The target is a response regulator receiver domain-containing protein from Pedobacter.

Target sequence (possibly one domain of the protein): MMKALVADDEQIIRFGLKLVLKSLWPDIIVSEAQTLDGVADLISTNDFNLAILDINMPGSSGLENLIEFSLQNTTVIIFSGYEKTSSRIESLKQAGVDEFIFKDASVAEIKVALVSHF

Starting nanobody, numbered sequentially rather than by an antibody scheme: QVQLQESGGGLVQPGGSLTLSCAASGYTSSIKRMGWFRQAPGKENEGVAAIYVRWGSPTYADSVKGRFTISRDNAKDTVYLRMNSLKPEDTAIYYCASSPRRPTLGENWDYWGQGTQVTVSS

Computed backbone of the complex, before any changes:
Amino acid sequence: MMKALVADDEQIIRFGLKLVLKSLWPDIIVSEAQTLDGVADLISTNDFNLAILDINMPGSSGLENLIEFSLQNTTVIIFSGYEKTSSRIESLKQAGVDEFIFKDASVAEIKVALVSHF
Amino acid sequence: QVQLQESGGGLVQPGGSLTLSCAASGYTSSIKRMGWFRQAPGKENEGVAAIYVRWGSPTYADSVKGRFTISRDNAKDTVYLRMNSLKPEDTAIYYCASSPRRPTLGENWDYWGQGTQVTVSS
């Protein structure tokens, strides 16, 4: 049973990502968080196959450390509104993020990126 | 499921250079990180350098920063450790390691090569 975590402070974004995930994997279990603290709480009691994490949610300054030390066994995808060349993108690459999906991506592009890791 | 084969070790004078290679085979699509470790006589195993294969993002132990460079050949499942300005304290058996996860240099990794000897002596 595949388990995913979707973290974004905007409900419409989380809803949209859940629909995409369910379209790809109908039996997927999806947990949601709105802050990095919420992500940390969920990780403490759950093992996830996939985490889709917003770069701009509250507490996101700790995101690189969380990825590197607390999500070692999880496929981590960053959902970002930042330009591809920002210094934040480079620091996330240094932490070992598996994929970036930029928020201007089409649904088709999002699906392709998700499937390529599974 | 992953096999690792090191090469490039040998005897070199202080201040010299060597490049180590590690070729991965088997289920290499699963590899997320590759790294180099070393063990000197009578000492514990020590992480030297690591690289995330997707981005080429390197990490180094403080003792080798500025002297050693880890890199990856994009067309091959091979990583390299270029070692410059070698010192006698760099003498060790060097091991290649890989992981389908994000281990740090201070943790045990999933797959290991058999090691290659580097000796720095005048």

All structures and binding changes described here are computed predictions, not experimental observations.

## Variant 1: R102N

Changing R102 in the binder's CDR3 to asparagine is predicted to impair binding severely. In the starting design, which is the first template, this arginine lies against target residues I67, Q72, V76 and G96. It also hydrogen-bonds to the backbone of L71, T74 and G96 and forms a salt bridge with D98. With asparagine, the model finds no reliable binding position, probably because a short, neutral side chain cannot span these partners.

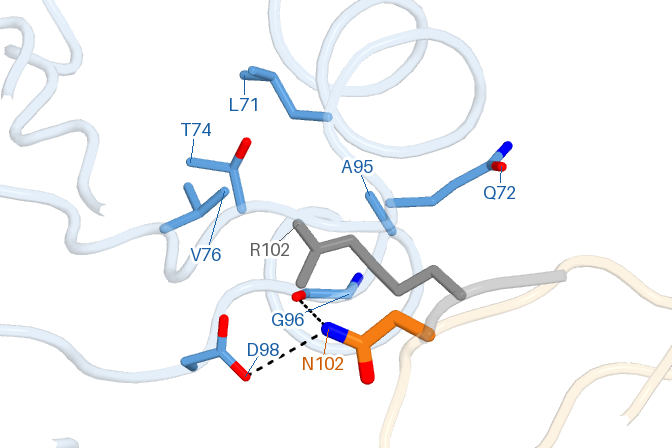
R102N near target L71, T74, G96 and D98, with the old side chain in gray, the new one in orange and target residues in blue. Only one of the repeated predictions is pictured each time, with dashes for its possible hydrogen bonds; the text counts only contacts that most of the models share.

## Variant 2: P58A

P58A, in CDR2, is predicted to be neutral. The binder's proline hydrogen-bonds to target Q94 through its backbone, and alanine does the same, so the ring appears dispensable. Neighboring T59 gains a hydrogen bond to Q94, without evident benefit. The template keeps P58.

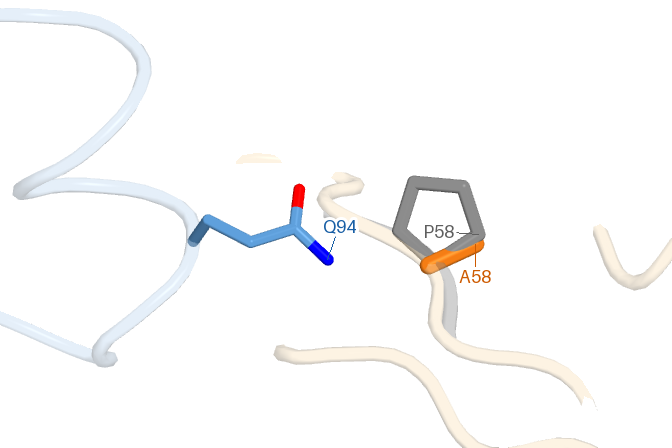
P58A beside target Q94.

## Variant 3: Y52F

With Y52F in CDR2, the nanobody is expected to be a stronger binder. Phenylalanine lacks the tyrosine hydroxyl but rests on the same target residues, Q94, A95 and G96, where a helix runs into a loop. Elsewhere, binder R102 loses its packing against Q72. These contacts do not explain the gain. This variant becomes the template.

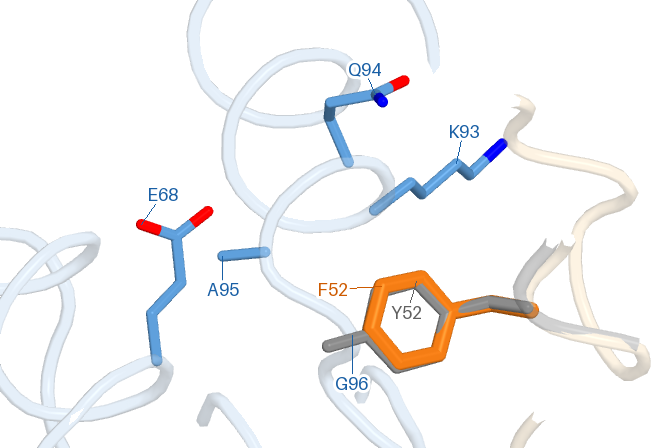
Y52F with target E68, Q94, A95 and G96.

## Variant 4: R54F

The CDR2 change R54F is predicted to be strongly deleterious. The binder's arginine hydrogen-bonds to the backbone of target D98 and pairs with E99 on the adjoining strand. A phenyl ring offers neither a hydrogen-bond donor nor a positive charge to this acidic patch, which may be why the variant cannot be placed with confidence. R54 stays.

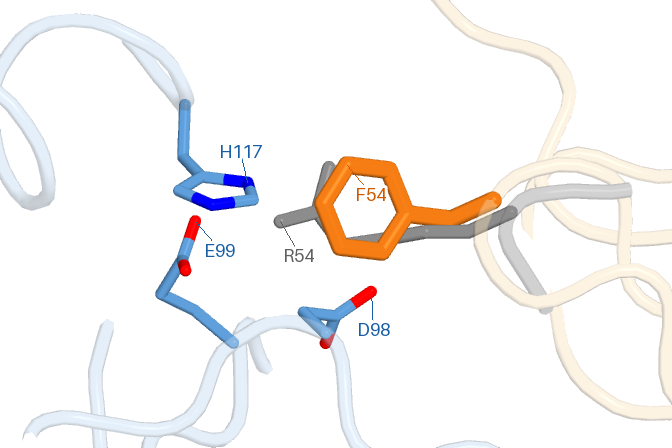
R54F near target D98, E99 and H117.

## Variant 5: T59V

T59V, also in CDR2, is predicted to impair binding. In the template, the binder's threonine hydrogen-bonds to target Q94, whereas the similarly shaped but nonpolar valine only grazes it. In CDR3, R101 gains a hydrogen bond to target Q72 while R102 loses one. A less polar position 59 or the CDR3 shift could be responsible. The change is discarded.

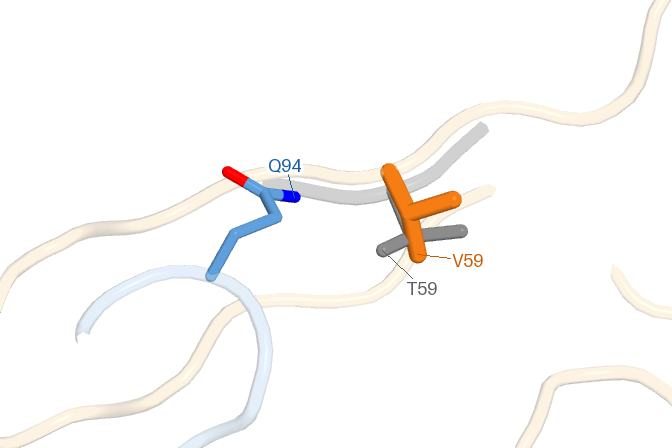
T59V beside target Q94.

## Variant 6: F52I

A weaker binder is expected from F52I. The phenyl ring covers target Q94, A95 and G96, but isoleucine reaches only G96. Binder W55 also loses packing against target V97, and R102 loses packing against I67 while trading one hydrogen bond to Q72 for another. Hydrophobicity alone seems insufficient here, since a branched side chain covers less of this surface than a flat ring. The template keeps F52.

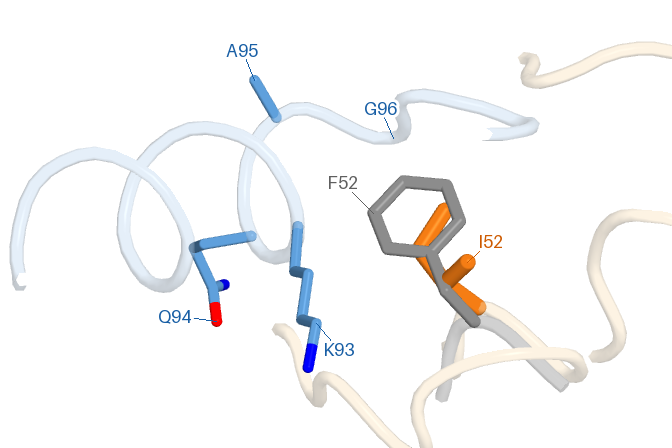
F52I with target Q94, A95 and G96.

## Variant 7: F52R

F52R is predicted to impair binding greatly. The ring that lay across target Q94, A95 and G96 gives way to a flexible, charged chain, and no dependable complex emerges. Arginine would probably pay a price for shedding water against this uncharged patch. The template is unchanged.

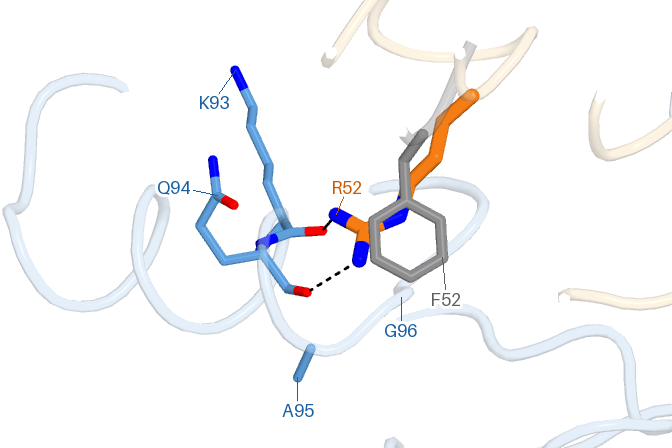
F52R with target K93, Q94, A95 and G96.

## Variant 8: P103V

In CDR3, P103V is predicted to be beneficial. Both proline and valine make only glancing contact with target Q72. The adjacent R102, however, gains packing against Q72 and a hydrogen bond between their backbones, while W55 loses packing against target V97. The benefit may therefore be indirect, with valine letting the loop seat R102 more favorably. This variant becomes the template, carrying F52 and V103.

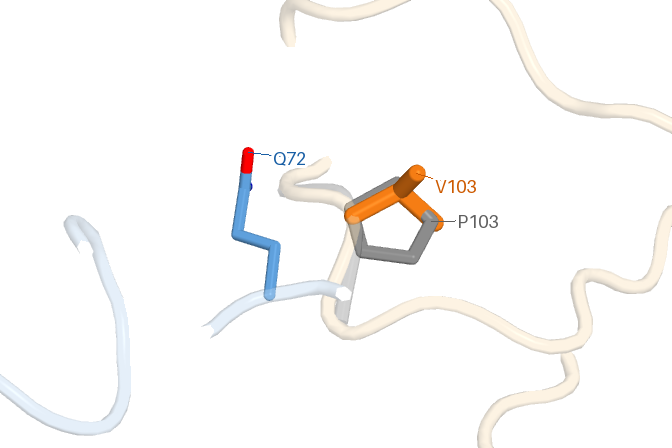
P103V beside target Q72.

## Variant 9: R102L

R102L is expected to give a much weaker binder. Leucine could in principle supply some of arginine's nonpolar contact with target I67 and V76, but its side chain cannot bond to the backbone of L71, T74 and G96 or pair with D98. The model settles on no trustworthy arrangement, suggesting that the site needs more than a hydrophobic filling. R102 is retained.

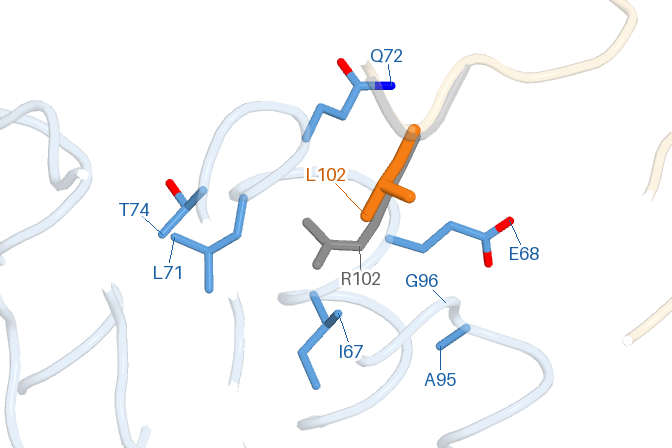
R102L, laid onto the template's pose, with target I67, L71, T74 and G96.

## Variant 10: V103G

The change V103G is predicted to be highly deleterious. Valine only brushes target Q72, and glycine brushes Q72 and E68. Binder R102 loses a backbone hydrogen bond to Q72, although N108 gains a bond to Q72 and W55 gains packing against E99. These small exchanges hardly account for so large an effect. Glycine allows far more backbone freedom than valine or proline, so it may loosen the loop that presents R102. V103 stays.

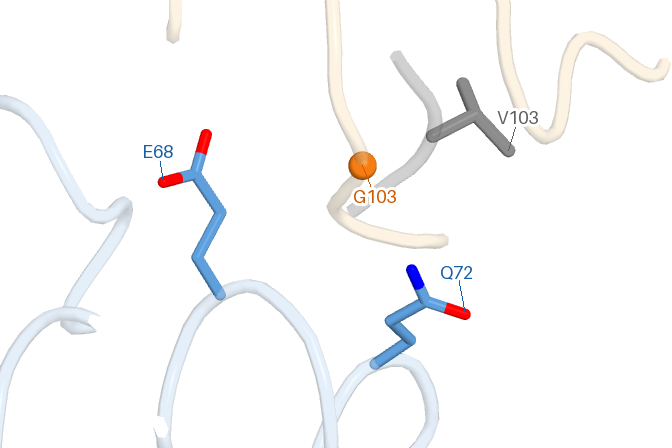
V103G near target E68 and Q72.

## Variant 11: R102E

Reversing the charge with R102E is predicted to impair binding severely. Arginine donates hydrogen bonds to the target backbone and pairs with D98. Glutamate cannot donate those bonds and would be expected to repel D98, and the variant has no well-defined bound position. Together with asparagine and leucine, it points to a need for arginine's combination of length, donors and positive charge. The template keeps R102.

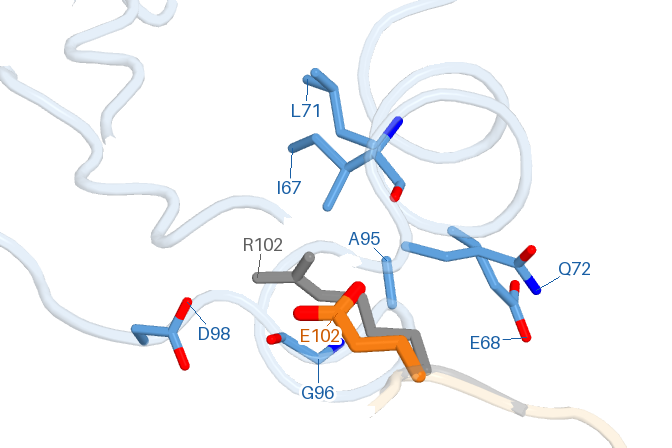
R102E, laid onto the template's pose, with target L71, Q72, G96 and D98.

## Variant 12: F52Y

F52Y, which restores the original tyrosine, is predicted to improve binding. The ring still covers target Q94, A95 and G96, but the residue now also touches and hydrogen-bonds to E68 on a target helix. Binder R33, in CDR1, gains a salt bridge to the same glutamate.

Tyrosine lacked these contacts in the starting design, where removing its hydroxyl was favorable. The only other difference is V103 in place of P103, so the value of the hydroxyl appears to depend on CDR3. A preference found in one background need not hold in another. This variant becomes the template, with Y52 and V103.

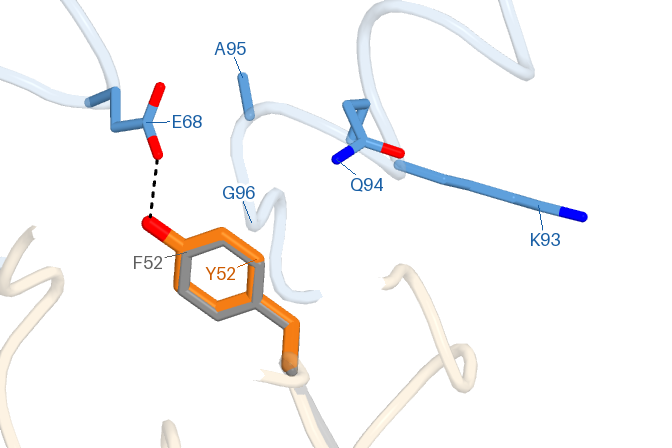
F52Y with target E68, Q94, A95 and G96.

## Variant 13: T104V

T104V, in CDR3, is predicted to leave binding about the same. The binder's threonine rests against target F69, and valine keeps that contact while also reaching E68. The two side chains have nearly the same shape, which seems to matter more here than the hydroxyl. T104 remains.

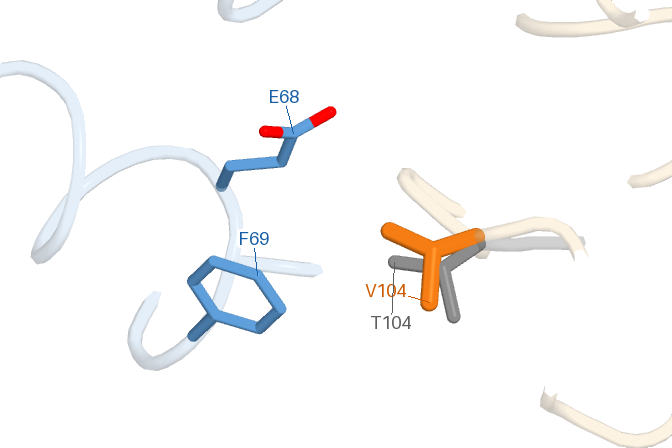
T104V beside target E68 and F69.

## Variant 14: Y52R

With Y52R, the design is expected to be a far weaker binder. Tyrosine both covers target Q94, A95 and G96 and bonds to E68. Although arginine might seem a natural partner for that glutamate, the model again fails to place the binder reliably. A nearby opposite charge apparently cannot make up for the aromatic ring. The template keeps Y52.

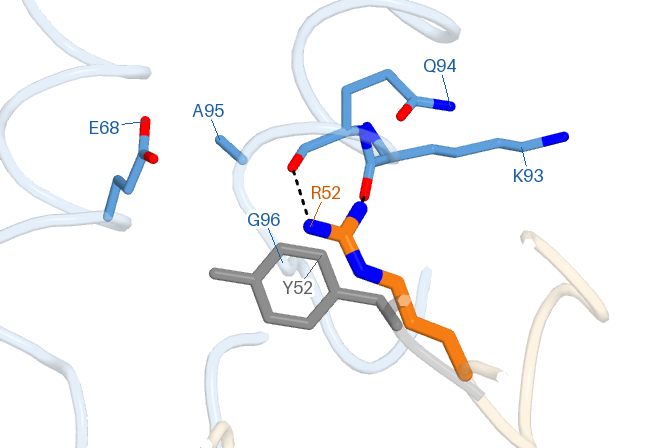
Y52R with target E68, Q94, A95 and G96.

## Variant 15: P58I

The predicted effect of P58I is neutral. Isoleucine preserves the backbone hydrogen bond to target Q94, as alanine did, while packing against target E68 passes from binder Y52 to T104. A contact made through the backbone can evidently accommodate quite different side chains. The change is not carried forward.

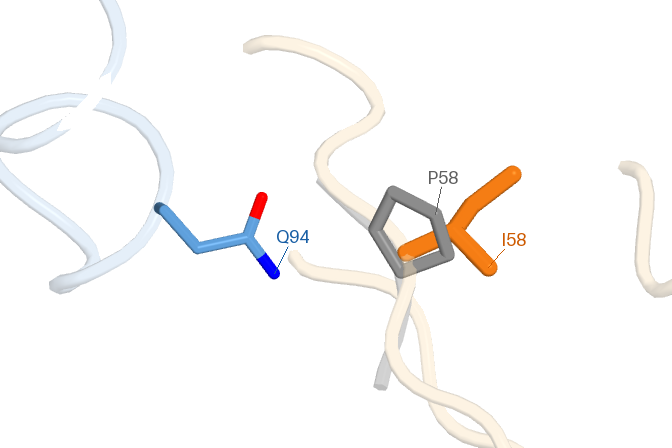
P58I beside target Q94.

## Variant 16: R33Q

R33Q, in CDR1, is predicted to be strongly deleterious. The binder's arginine forms a salt bridge with target E68, whereas the shorter, neutral glutamine makes no lasting contact with the target. Y52 also loses both its hydrogen bond and its packing with E68. This suggests that R33 holds the glutamate where tyrosine can reach it, so that one change undoes several interactions. R33 is retained.

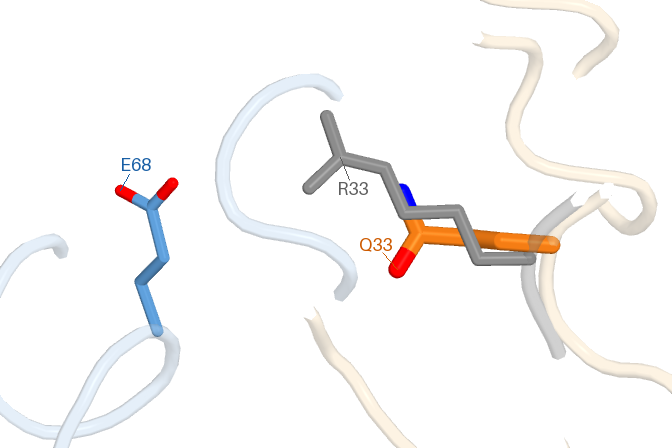
R33Q near target E68.

## Variant 17: R101S

Changing R101 in CDR3 to serine is predicted to have little effect on binding. Arginine lies against N73 in a target loop, and serine hydrogen-bonds to it instead. Binder R54 also gains packing against D98. This arginine has no salt bridge to lose, which may explain why it is more easily replaced than R33, R54 or R102. The template stays as it is.

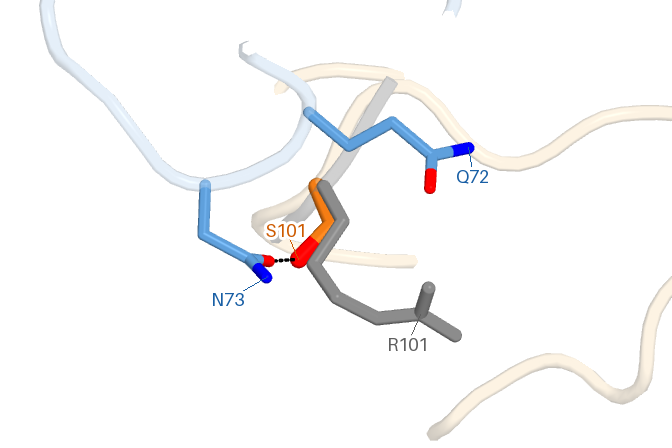
R101S near target Q72 and N73.

## Variant 18: T59D

T59D is predicted to be neutral. The threonine's hydrogen bond to target Q94 disappears, and aspartate forms no persistent contact in its place. That bond therefore seems dispensable, and its loss alone is unlikely to explain the predicted penalty for valine. The position may simply prefer a polar residue. The template keeps T59.

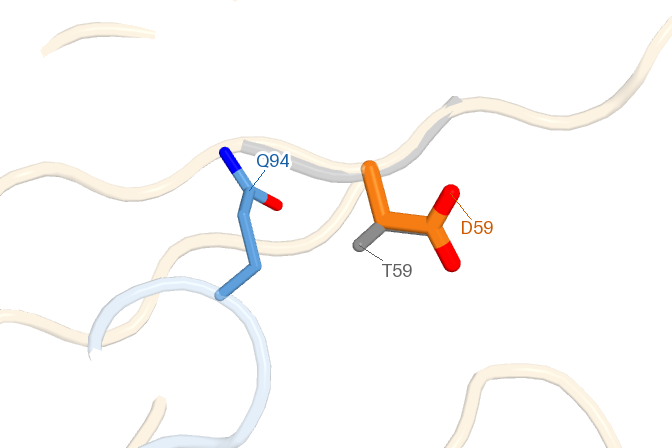
T59D near target Q94.

## The final design

The best design is variant 12: QVQLQESGGGLVQPGGSLTLSCAASGYTSSIKRMGWFRQAPGKENEGVAAIYVRWGSPTYADSVKGRFTISRDNAKDTVYLRMNSLKPEDTAIYYCASSPRRVTLGENWDYWGQGTQVTVSS

It is expected to be a much stronger binder than the starting nanobody, and its interface is modelled with confidence. Because position 52 has returned to tyrosine, the only net change is P103V. Valine itself scarcely meets the target, but with it in place, binder R33, Y52 and R102 all engage target E68.

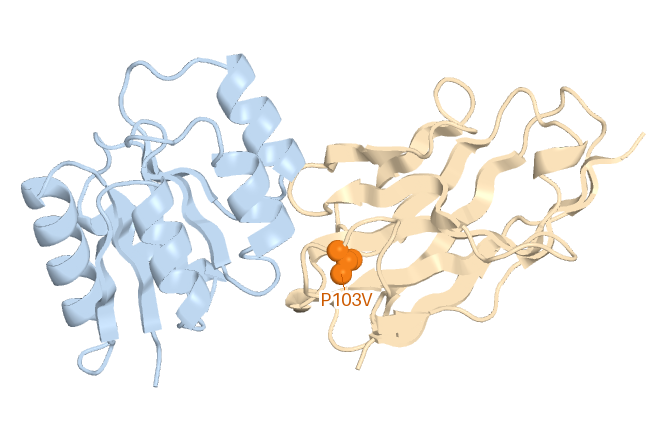
The final complex, with the target in pale blue, the binder in pale orange and the side chain changed from the start, V103, as orange spheres.

## What the target wants from a binder

The predictions favor three arginines on the binder. R102 reaches the target backbone at L71, T74 and G96 and pairs with D98, R54 pairs with E99, and R33 pairs with E68. They also favor an aromatic ring at position 52 over target Q94, A95 and G96, preferably tyrosine when it can reach E68. At position 103, valine is preferred to proline, probably for its effect on the loop.

Binder K32 pairs with target D98, W55 lies against K93 and F100, S57 bonds to the K93 backbone, and E107 bonds to Q72, although no variant tests their importance. Positions 58, 101 and 104 tolerate the changes tried, and position 59 accepts threonine or aspartate.

The predictions argue against removing the positive charge at 33, 54 or 102, and against isoleucine or arginine at 52, valine at 59 and glycine at 103.